# Shaping a minibinder against a DUF1330 protein

The target was a DUF1330 domain-containing protein from Micrococcales.

Target sequence: MTDEITLCCLLWARPGRERDLTAYEDRVLELLADHGATVVERVIRDQPVDTTDQGSAASRTTGRAVDPAARTDDHPVEVQVYRFPDQGALERYLADPHRVALAAERDRVIRRTELFPVRPRPRADVLSRPNRRPFPAFTG

Starting minibinder: EPRYYVYEDGVLFVFTAYEDEDGNLRAELLYYYVYENGEAVRRKPDDAARRRFARAFRRIRRRVRRYARRRRQ

The predicted pose of the binder on its target:
């Protein structure tokens, strides 16, 4: 009998707190083991460091071509996939006193989190993808 | 039965969702957590929480629809 659940978590940082969000998550994710849970996957948005006040020659020359601080999209900073043994384990993690003790830091660095169930897809399905060949032609 | 979670501004909303027979996504707030005095306090939905949840839900709506399983009853 498996009550195991897999969840996807999307995390958005408050402006300028992207690295702080990742550091916060480093701390809270250590608590997953206390609840029988594991991190299946954790990825961090690939973002170049471009907040230095160094004007590029193009920016200096052309004036206000582009606002360098403008982000044209609202992408998460991190995407995390977890496995919990059951719904109760997840709820205990969310209310874990050690995690709750970090709530002020969470609110300082995280603008938004979305957590939703997902269904794992076994790798065998990917490796067993059918040949892209067309059906054999009838030879007649 | 699937539960979805949205955290914003110190509040974690816990809800369910499904598509009705017309294809409209319906969401029901089950409860929410407020983090006060070193505790995660679970609260029953009230009108103010439902209004705040509705705003937070709009941003997740497309993702929830993709993961929600319709209930054919």
């Amino acid at each position: 009998m498996t009550d195991e659940i897999t969840l996807c978590c999307l995390l958005w940082a408050r402006p300028g707190r992207e690295r702080d969000l990742t550091a916060y998550e480093d701390r809270v994710l250590e608590l997953l083991a206390d609840h029988g849970a594991t991190v299946v996957e954790r990825v961090i948005r690939d973002q170049p460091v471009d907040t230095t006040d160094q004007g590029s020659a193009a920016s200096r020359t052309t004036g206000r071509a582009v606002d360098p601080a403008a982000r044209t999209d609202d992408h998460p900073v991190e995407v995390q996939v977890y496995r919990f043994p059951d719904q109760g384990a997840l709820e205990r993690y969310l209310a874990d006193p050690h995690r709750v003790a970090l709530a002020a830091e969470r609110d300082r660095v995280i603008r938004r989190t979305e957590l939703f169930p997902v269904r794992p897809r076994p790798r065998a399905d990917v490796l067993s993808r059918p040949n892209r060949r067309p059906f054999p032609a009838f030879t007649g | 039965e699937p539960r979805y979670y949205v955290y914003e501004d110190g509040v974690l909303f816990v809800f369910t969702a499904y598509e009705d027979e017309d294809g409209n996504l319906r969401a029901e707030l089950l409860y929410y957590y407020v983090y006060e005095n070193g505790e995660a306090v679970r609260r029953k939905p009230d009108d103010a929480a439902r209004r705040r949840f509705a705003r937070a839900f709009r941003r997740i709506r497309r993702r929830v629809r993709r993961y929600a399983r319709r209930r054919r009853q």

All structures and outcomes here were computed from models of the interface, not measured.

## The first strand and the helix

Trial 1 made Y4F+I60A. Binder Tyr4, on the first strand, lay against target Phe116 and Pro117, while binder Ile60, on the helix, touched target Glu114. Compared with the starting design, the variant was predicted to bind better and became the running best. Both new residues kept those contacts, and binder Tyr67 reached target Val118. The hydroxyl at 4 and the bulk at 60 appeared dispensable, though neither change could be credited alone.

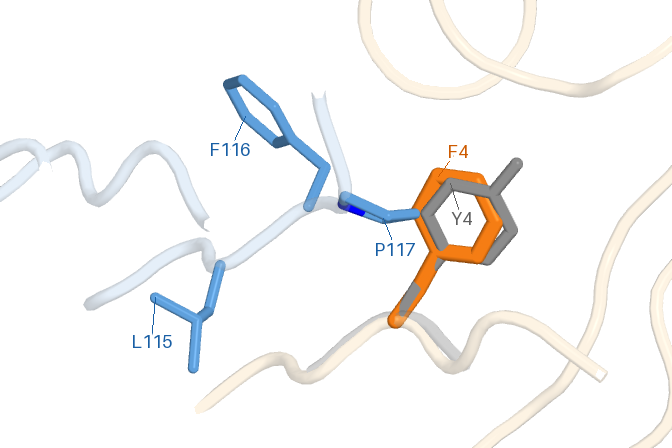
Y4F beside target Leu115, Phe116 and Pro117, with the old side chain gray, the new one orange and target residues blue. Throughout, dashed lines are the polar contacts of just the one model drawn; the text goes by what most predictions agree on, which may be fewer bonds.

Trial 2 made Y5T+G38I. Binder Tyr5 nestled among target Leu90, Leu94 and Leu115, hydrogen-bonding to Gln87 and, backbone to backbone, to Leu115. Binder Gly38, in a loop, grazed target Val100. Predicted affinity worsened sharply. The binder could not be placed reliably, perhaps because threonine was too short to cover the leucines.

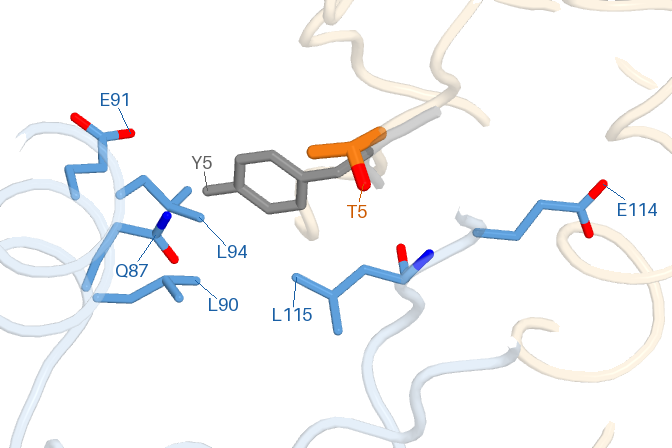
Y5T laid onto the earlier design's pose, near target Gln87, Leu90, Leu94 and Leu115.

Trial 3 made E39V+R63F. Binder Glu39 skimmed target Val100, while Arg63, on the binder's helix, touched target Trp12 and formed a salt bridge with Glu114. Once these changes were introduced, the modelled interaction weakened greatly. Val39 remained peripheral, and Phe63 met target Leu10 and Phe116. That hydrophobic contact probably could not repay the lost charge pair.

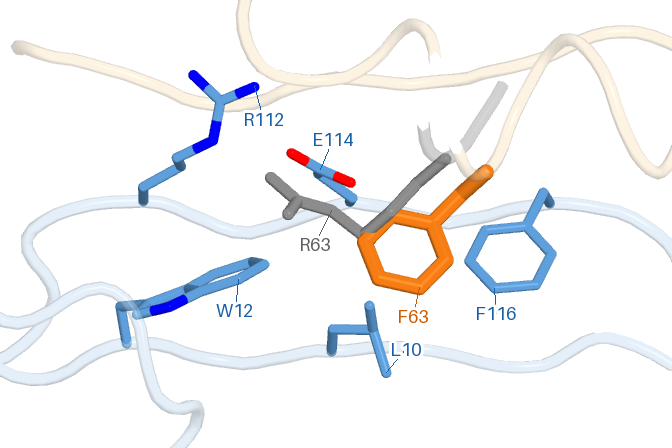
R63F among target Leu10, Trp12, Glu114 and Phe116.

Trial 4, F4M+Y5F, changed the binder's rings against target Phe116 and Pro117 and against the three leucines. Its predicted binding was judged far worse than the running best's. Met4 lost target Pro117, while Phe5 kept the leucines but lost the hydrogen bond to target Gln87. A flexible methionine may have fitted less well than a flat ring, though either loss could have mattered.

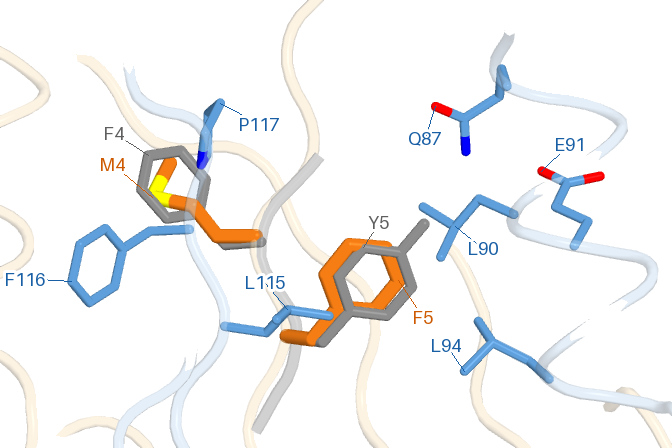
F4M+Y5F with target Gln87, Leu90, Leu94, Leu115, Phe116 and Pro117.

Trial 5, Y5F+A56E, again removed the hydroxyl that bonded to target Gln87, and changed binder Ala56, whose helical backbone bonded to target Arg112. Computed affinity was roughly maintained, and neither change was kept. Phe5 lost target Gln87 and Leu94 but gained Leu7, and Glu56 added a salt bridge to target Arg112. Either the hydroxyl mattered little or the bridge offset its loss.

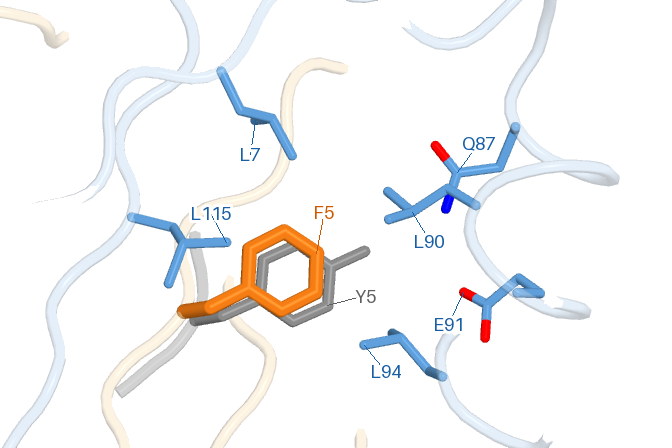
Y5F near target Leu7, Gln87, Leu90, Leu94 and Leu115.

Trial 6 made R3I+A60E. Binder Arg3 touched target Gln87 and paired with Glu91, and binder Ala60 sat against target Glu114. With these changes, the predicted interaction weakened severely. No dependable pose emerged, but removing a salt bridge and putting two acids together were both plausible causes.

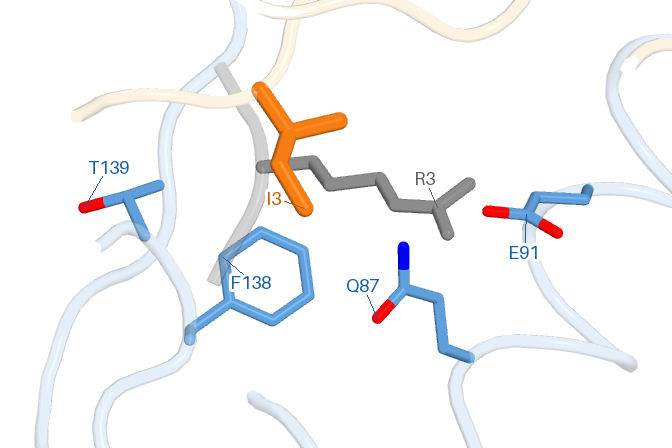
R3I with target Gln87, Glu91, Phe138 and Thr139.

Trial 7 made F4W+V6S. Binder Phe4 rested on target Phe116 and Pro117, and binder Val6 brushed target Arg112 through Glu114. Against the running best, binding was predicted to be worse. Trp4 kept both partners and Ser6 stayed marginal, so their contacts did not explain the decline.

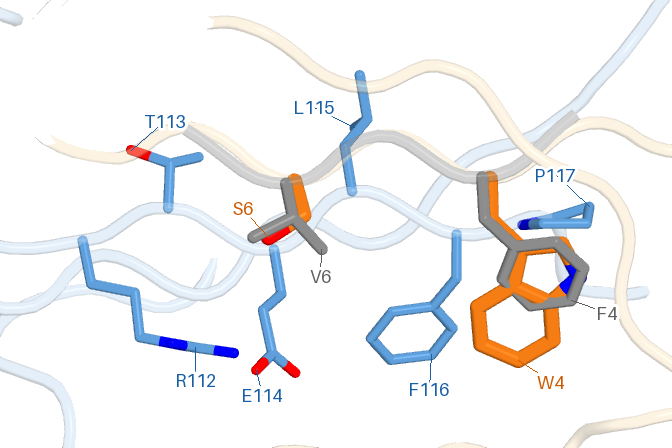
F4W+V6S along target Arg112 through Pro117.

Trial 8, Y5D+A60Q, replaced the binder's tyrosine among the target leucines and its alanine beside target Glu114. Expected affinity fell steeply, and the binder found no convincing placement. As with threonine, the ring at 5 was gone, and burying a charge among leucines would likely add to the cost.

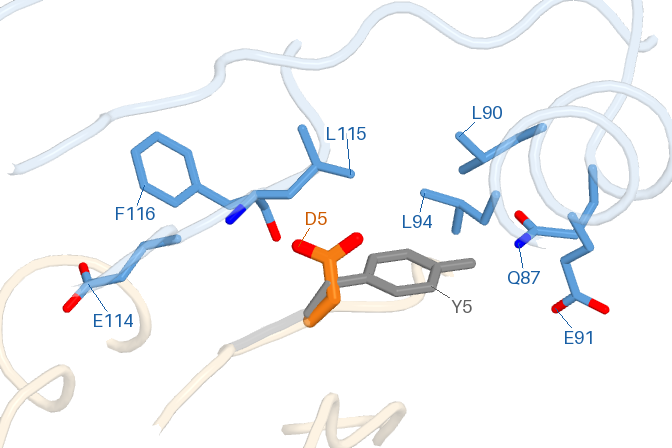
Y5D laid onto the earlier design's pose, near target Leu90, Glu91, Leu94 and Leu115.

Trial 9 made Y7V+E8Q. Binder Tyr7 touched target Arg106, Ile110 and Thr113 and hydrogen-bonded to Asp107, while binder Glu8 formed a salt bridge with target Arg112. Once both were replaced, the computed interaction became much weaker. The pose was uncertain, so lost reach at 7 and lost charge at 8 remained only possible explanations.

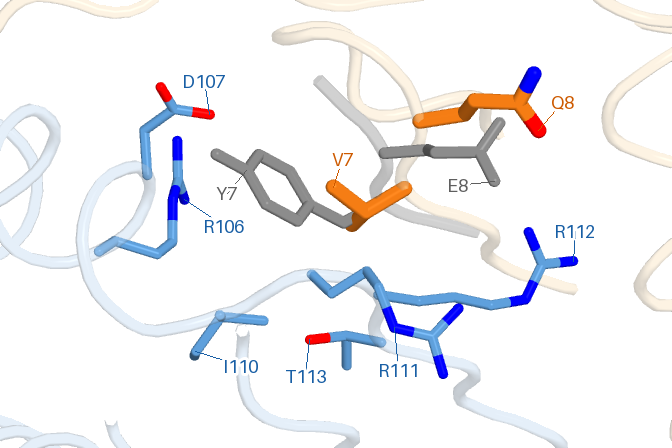
Y7V+E8Q laid onto the earlier design's pose, beside target Arg106, Asp107, Arg112 and Thr113.

Trial 10, Y7Q+Y67F, changed the same Tyr7 along with binder Tyr67, which leaned from the helix onto target Phe116 and Val118. Its predicted binding was judged better, and it became the running best. Gln7 kept target Arg106 and a backbone hydrogen bond with Thr113, Phe67 kept both partners, and binder Val64 joined in at target Phe116. Position 7 evidently needed no ring, and phenylalanine may have suited the nonpolar surface facing 67.

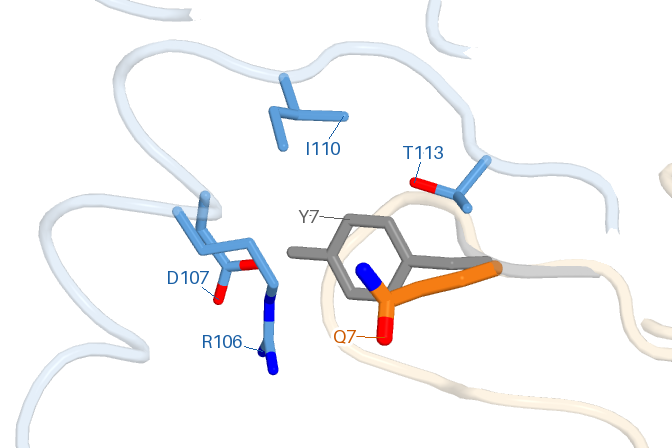
Y7Q with target Arg106, Asp107, Ile110 and Thr113.

## The binder's sheet and the edges of the site

Trial 11 made Y31N+A40I. Binder Tyr31, on the third strand, hydrogen-bonded to target Glu91, and Ala40, on the fourth, touched target Ala95. Predicted affinity held about level, and the running best stayed. Asn31 lost contact, and binder Tyr5 and Tyr33 also lost their bonds to Glu91, while Ile40 added target Val100. The extra hydrophobic contact may have balanced those losses.

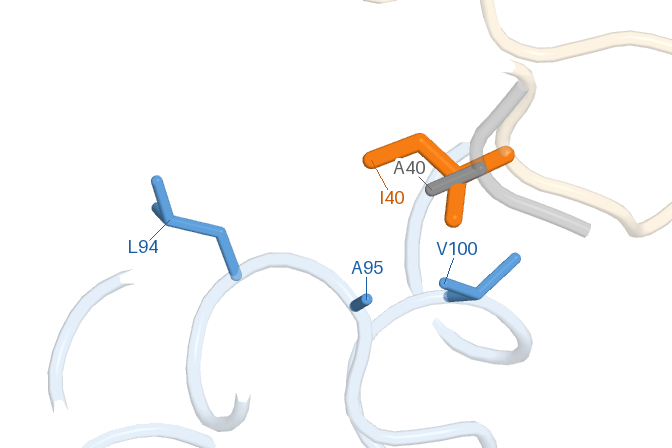
A40I beside target Leu94, Ala95 and Val100.

Trial 12 made Y5F+L12G. Binder Tyr5 bonded to target Gln87 and Glu91 amid the leucines, and Leu12, on the binder's second strand, touched target Leu94. With both changes in place, the modelled interaction weakened. Gly12 made no lasting contact, and Phe5 retained only target Leu115. Glycine may have loosened the sheet that supported the ring.

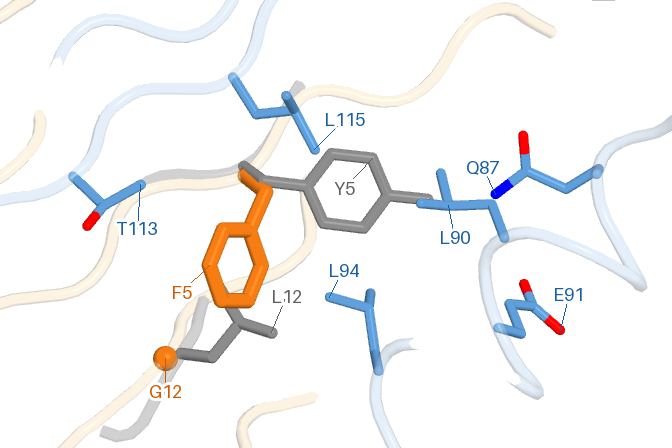
Y5F+L12G with target Gln87, Leu90, Glu91, Leu94 and Leu115.

Trial 13 made Y33I+R71L. Binder Tyr33, on the third strand, hydrogen-bonded to target Glu91, whereas Arg71, near the end of the binder's helix, had no consistent partner. Set against the running best, the variant was predicted to bind better and replaced it. Ile33 stood clear of the target, but Leu71 settled onto target Pro117 and Val118, binder Phe67 reached target Cys8, and binder Arg70 gained a backbone hydrogen bond to target Arg119. Extending the hydrophobic face probably helped, although the changes were not tested separately.

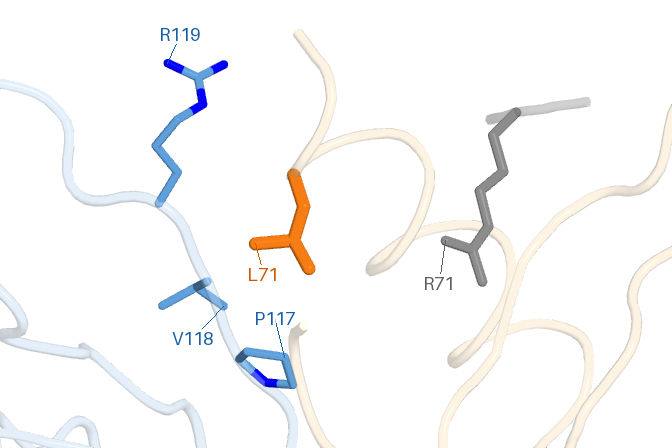
R71L near target Pro117, Val118 and Arg119, with the old binder laid onto the new pose.

Trial 14 made E8D+G10H. Binder Glu8 lay against target Arg112, and Gly10, in the following loop, just reached target Asp107. Computed affinity worsened greatly. Neither new residue held a contact. Aspartate may have been too short, and the turn may have needed glycine's flexibility.

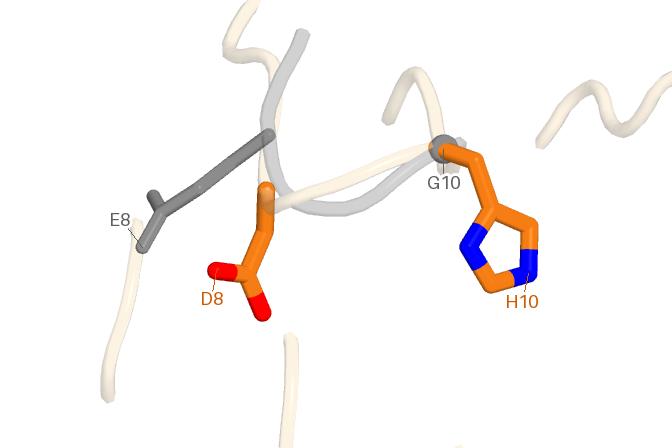
E8D+G10H, with the old binder laid onto the new pose and no target residue close enough to draw.

## Around target Phe116 and Val100

Trial 15 made R63H+F67I. Binder Arg63 touched target Trp12 and paired with Glu114, while binder Phe67 spanned target Cys8, Phe116 and Val118. After these changes, the predicted interaction was far weaker. His63 offered Glu114 only a hydrogen bond, and Ile67 traded Cys8 and Val118 for target Pro117. Both the long cation and the broad ring were probably missed.

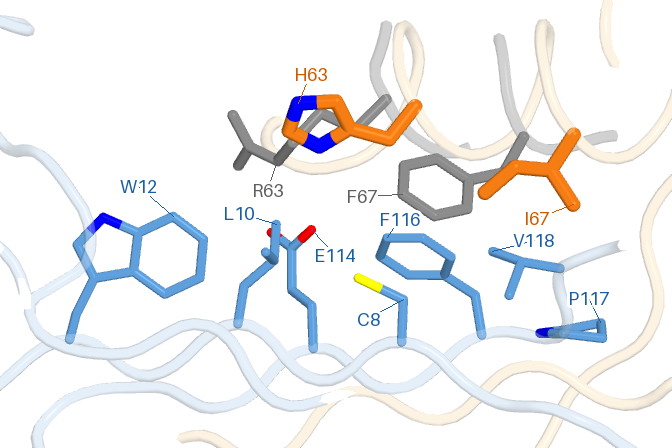
R63H+F67I with target Cys8, Trp12, Glu114, Phe116 and Val118.

Trial 16, G10Y+F67L, replaced the binder's loop glycine near target Asp107 and the same ring over target Cys8, Phe116 and Val118. Its modelled binding was judged worse than the running best's. Tyr10 pressed against Asp107, but Leu67 kept only Phe116. New salt bridges elsewhere apparently did not make up for reduced hydrophobic coverage or a strained turn.

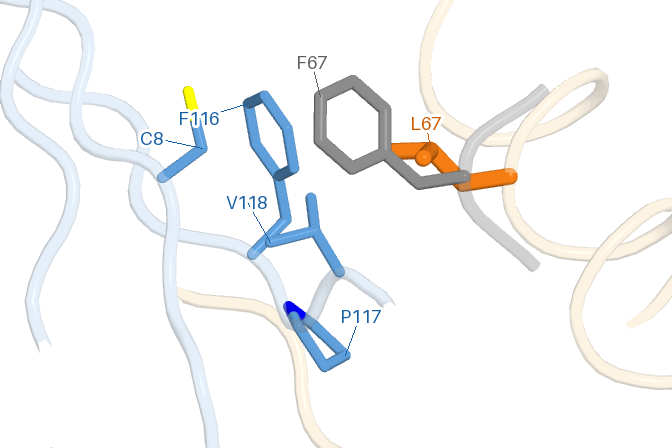
F67L beside target Cys8, Phe116, Pro117 and Val118.

Trial 17 made Y35L+L71Y. Binder Tyr35, on the third strand, covered target Val100, Ala103 and Arg106, and binder Leu71 touched target Pro117 and Val118. Predicted affinity dropped sharply. Leu35 reached only Ala103, whereas Tyr71 kept its partners and added target Arg119. That suggested the smaller footprint at 35 as the cause, without isolating it.

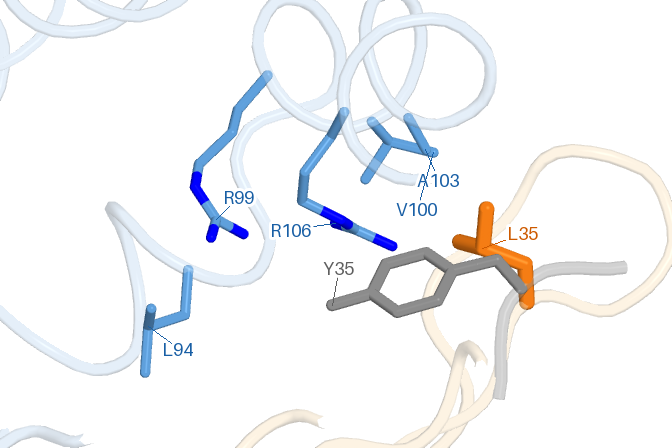
Y35L with target Val100, Ala103 and Arg106.

Trial 18, F4I+R63L, replaced the binder's ring on target Phe116 and Pro117 and its arginine at target Trp12 and Glu114. Once these changes were introduced, the computed interaction weakened greatly. Ile4 lost Pro117, as methionine had, and Leu63 exchanged its salt bridge for target Leu10 and Phe116, as phenylalanine had. Hydrophobicity alone seemed insufficient at either position.

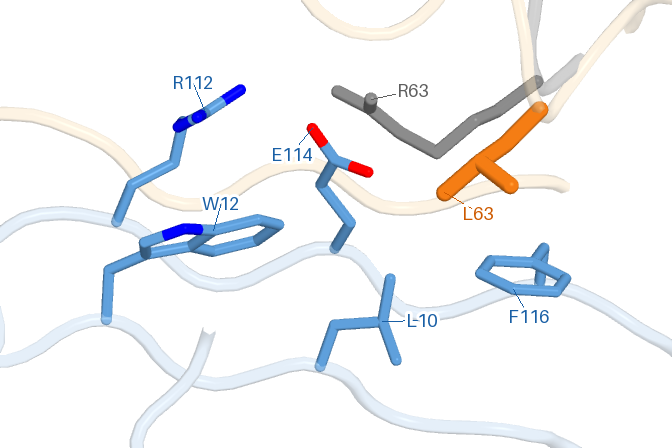
R63L among target Leu10, Trp12, Glu114 and Phe116.

## The whole interface

The best design came from trial 13 and carried Y4F+Y7Q+Y33I+I60A+Y67F+R71L. It was predicted to bind far better than the start, with a confidently modelled interface.

Final sequence: EPRFYVQEDGVLFVFTAYEDEDGNLRAELLYYIVYENGEAVRRKPDDAARRRFARAFRRARRRVRRFARRLRQ

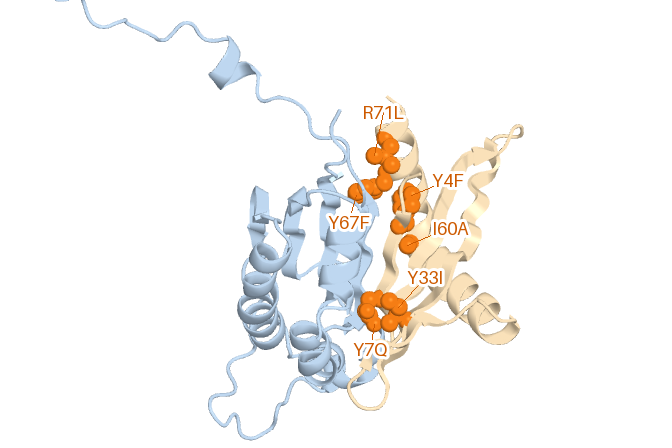
The final complex, with the target pale blue, the binder pale orange and side chains that differ from the start as orange spheres.

The predictions favored a binder strand paired with the backbone of target Thr113 and Leu115, carrying phenylalanine at 4 against target Phe116 and Pro117 and an aromatic ring at 5 among the target leucines. Glutamine served at binder position 7. On the helix, they favored alanine at 60 and arginine at 63 opposite target Glu114, then phenylalanine at 67 and leucine at 71 over target Phe116 through Val118. They also favored keeping binder Tyr35 across target Val100, Ala103 and Arg106, binder Arg3 by target Glu91, and binder Glu8 by target Arg112. Individual tyrosine hydrogen bonds to Glu91 appeared expendable.

The predictions disfavored short polar residues at binder position 5, aliphatic replacements for the rings at 4, 35 and 67, loss of the charge at 63, and bulky residues at 10. Because every change came with a partner, these preferences were inferences, best supported where different trials agreed, as at positions 4, 5, 63 and 67.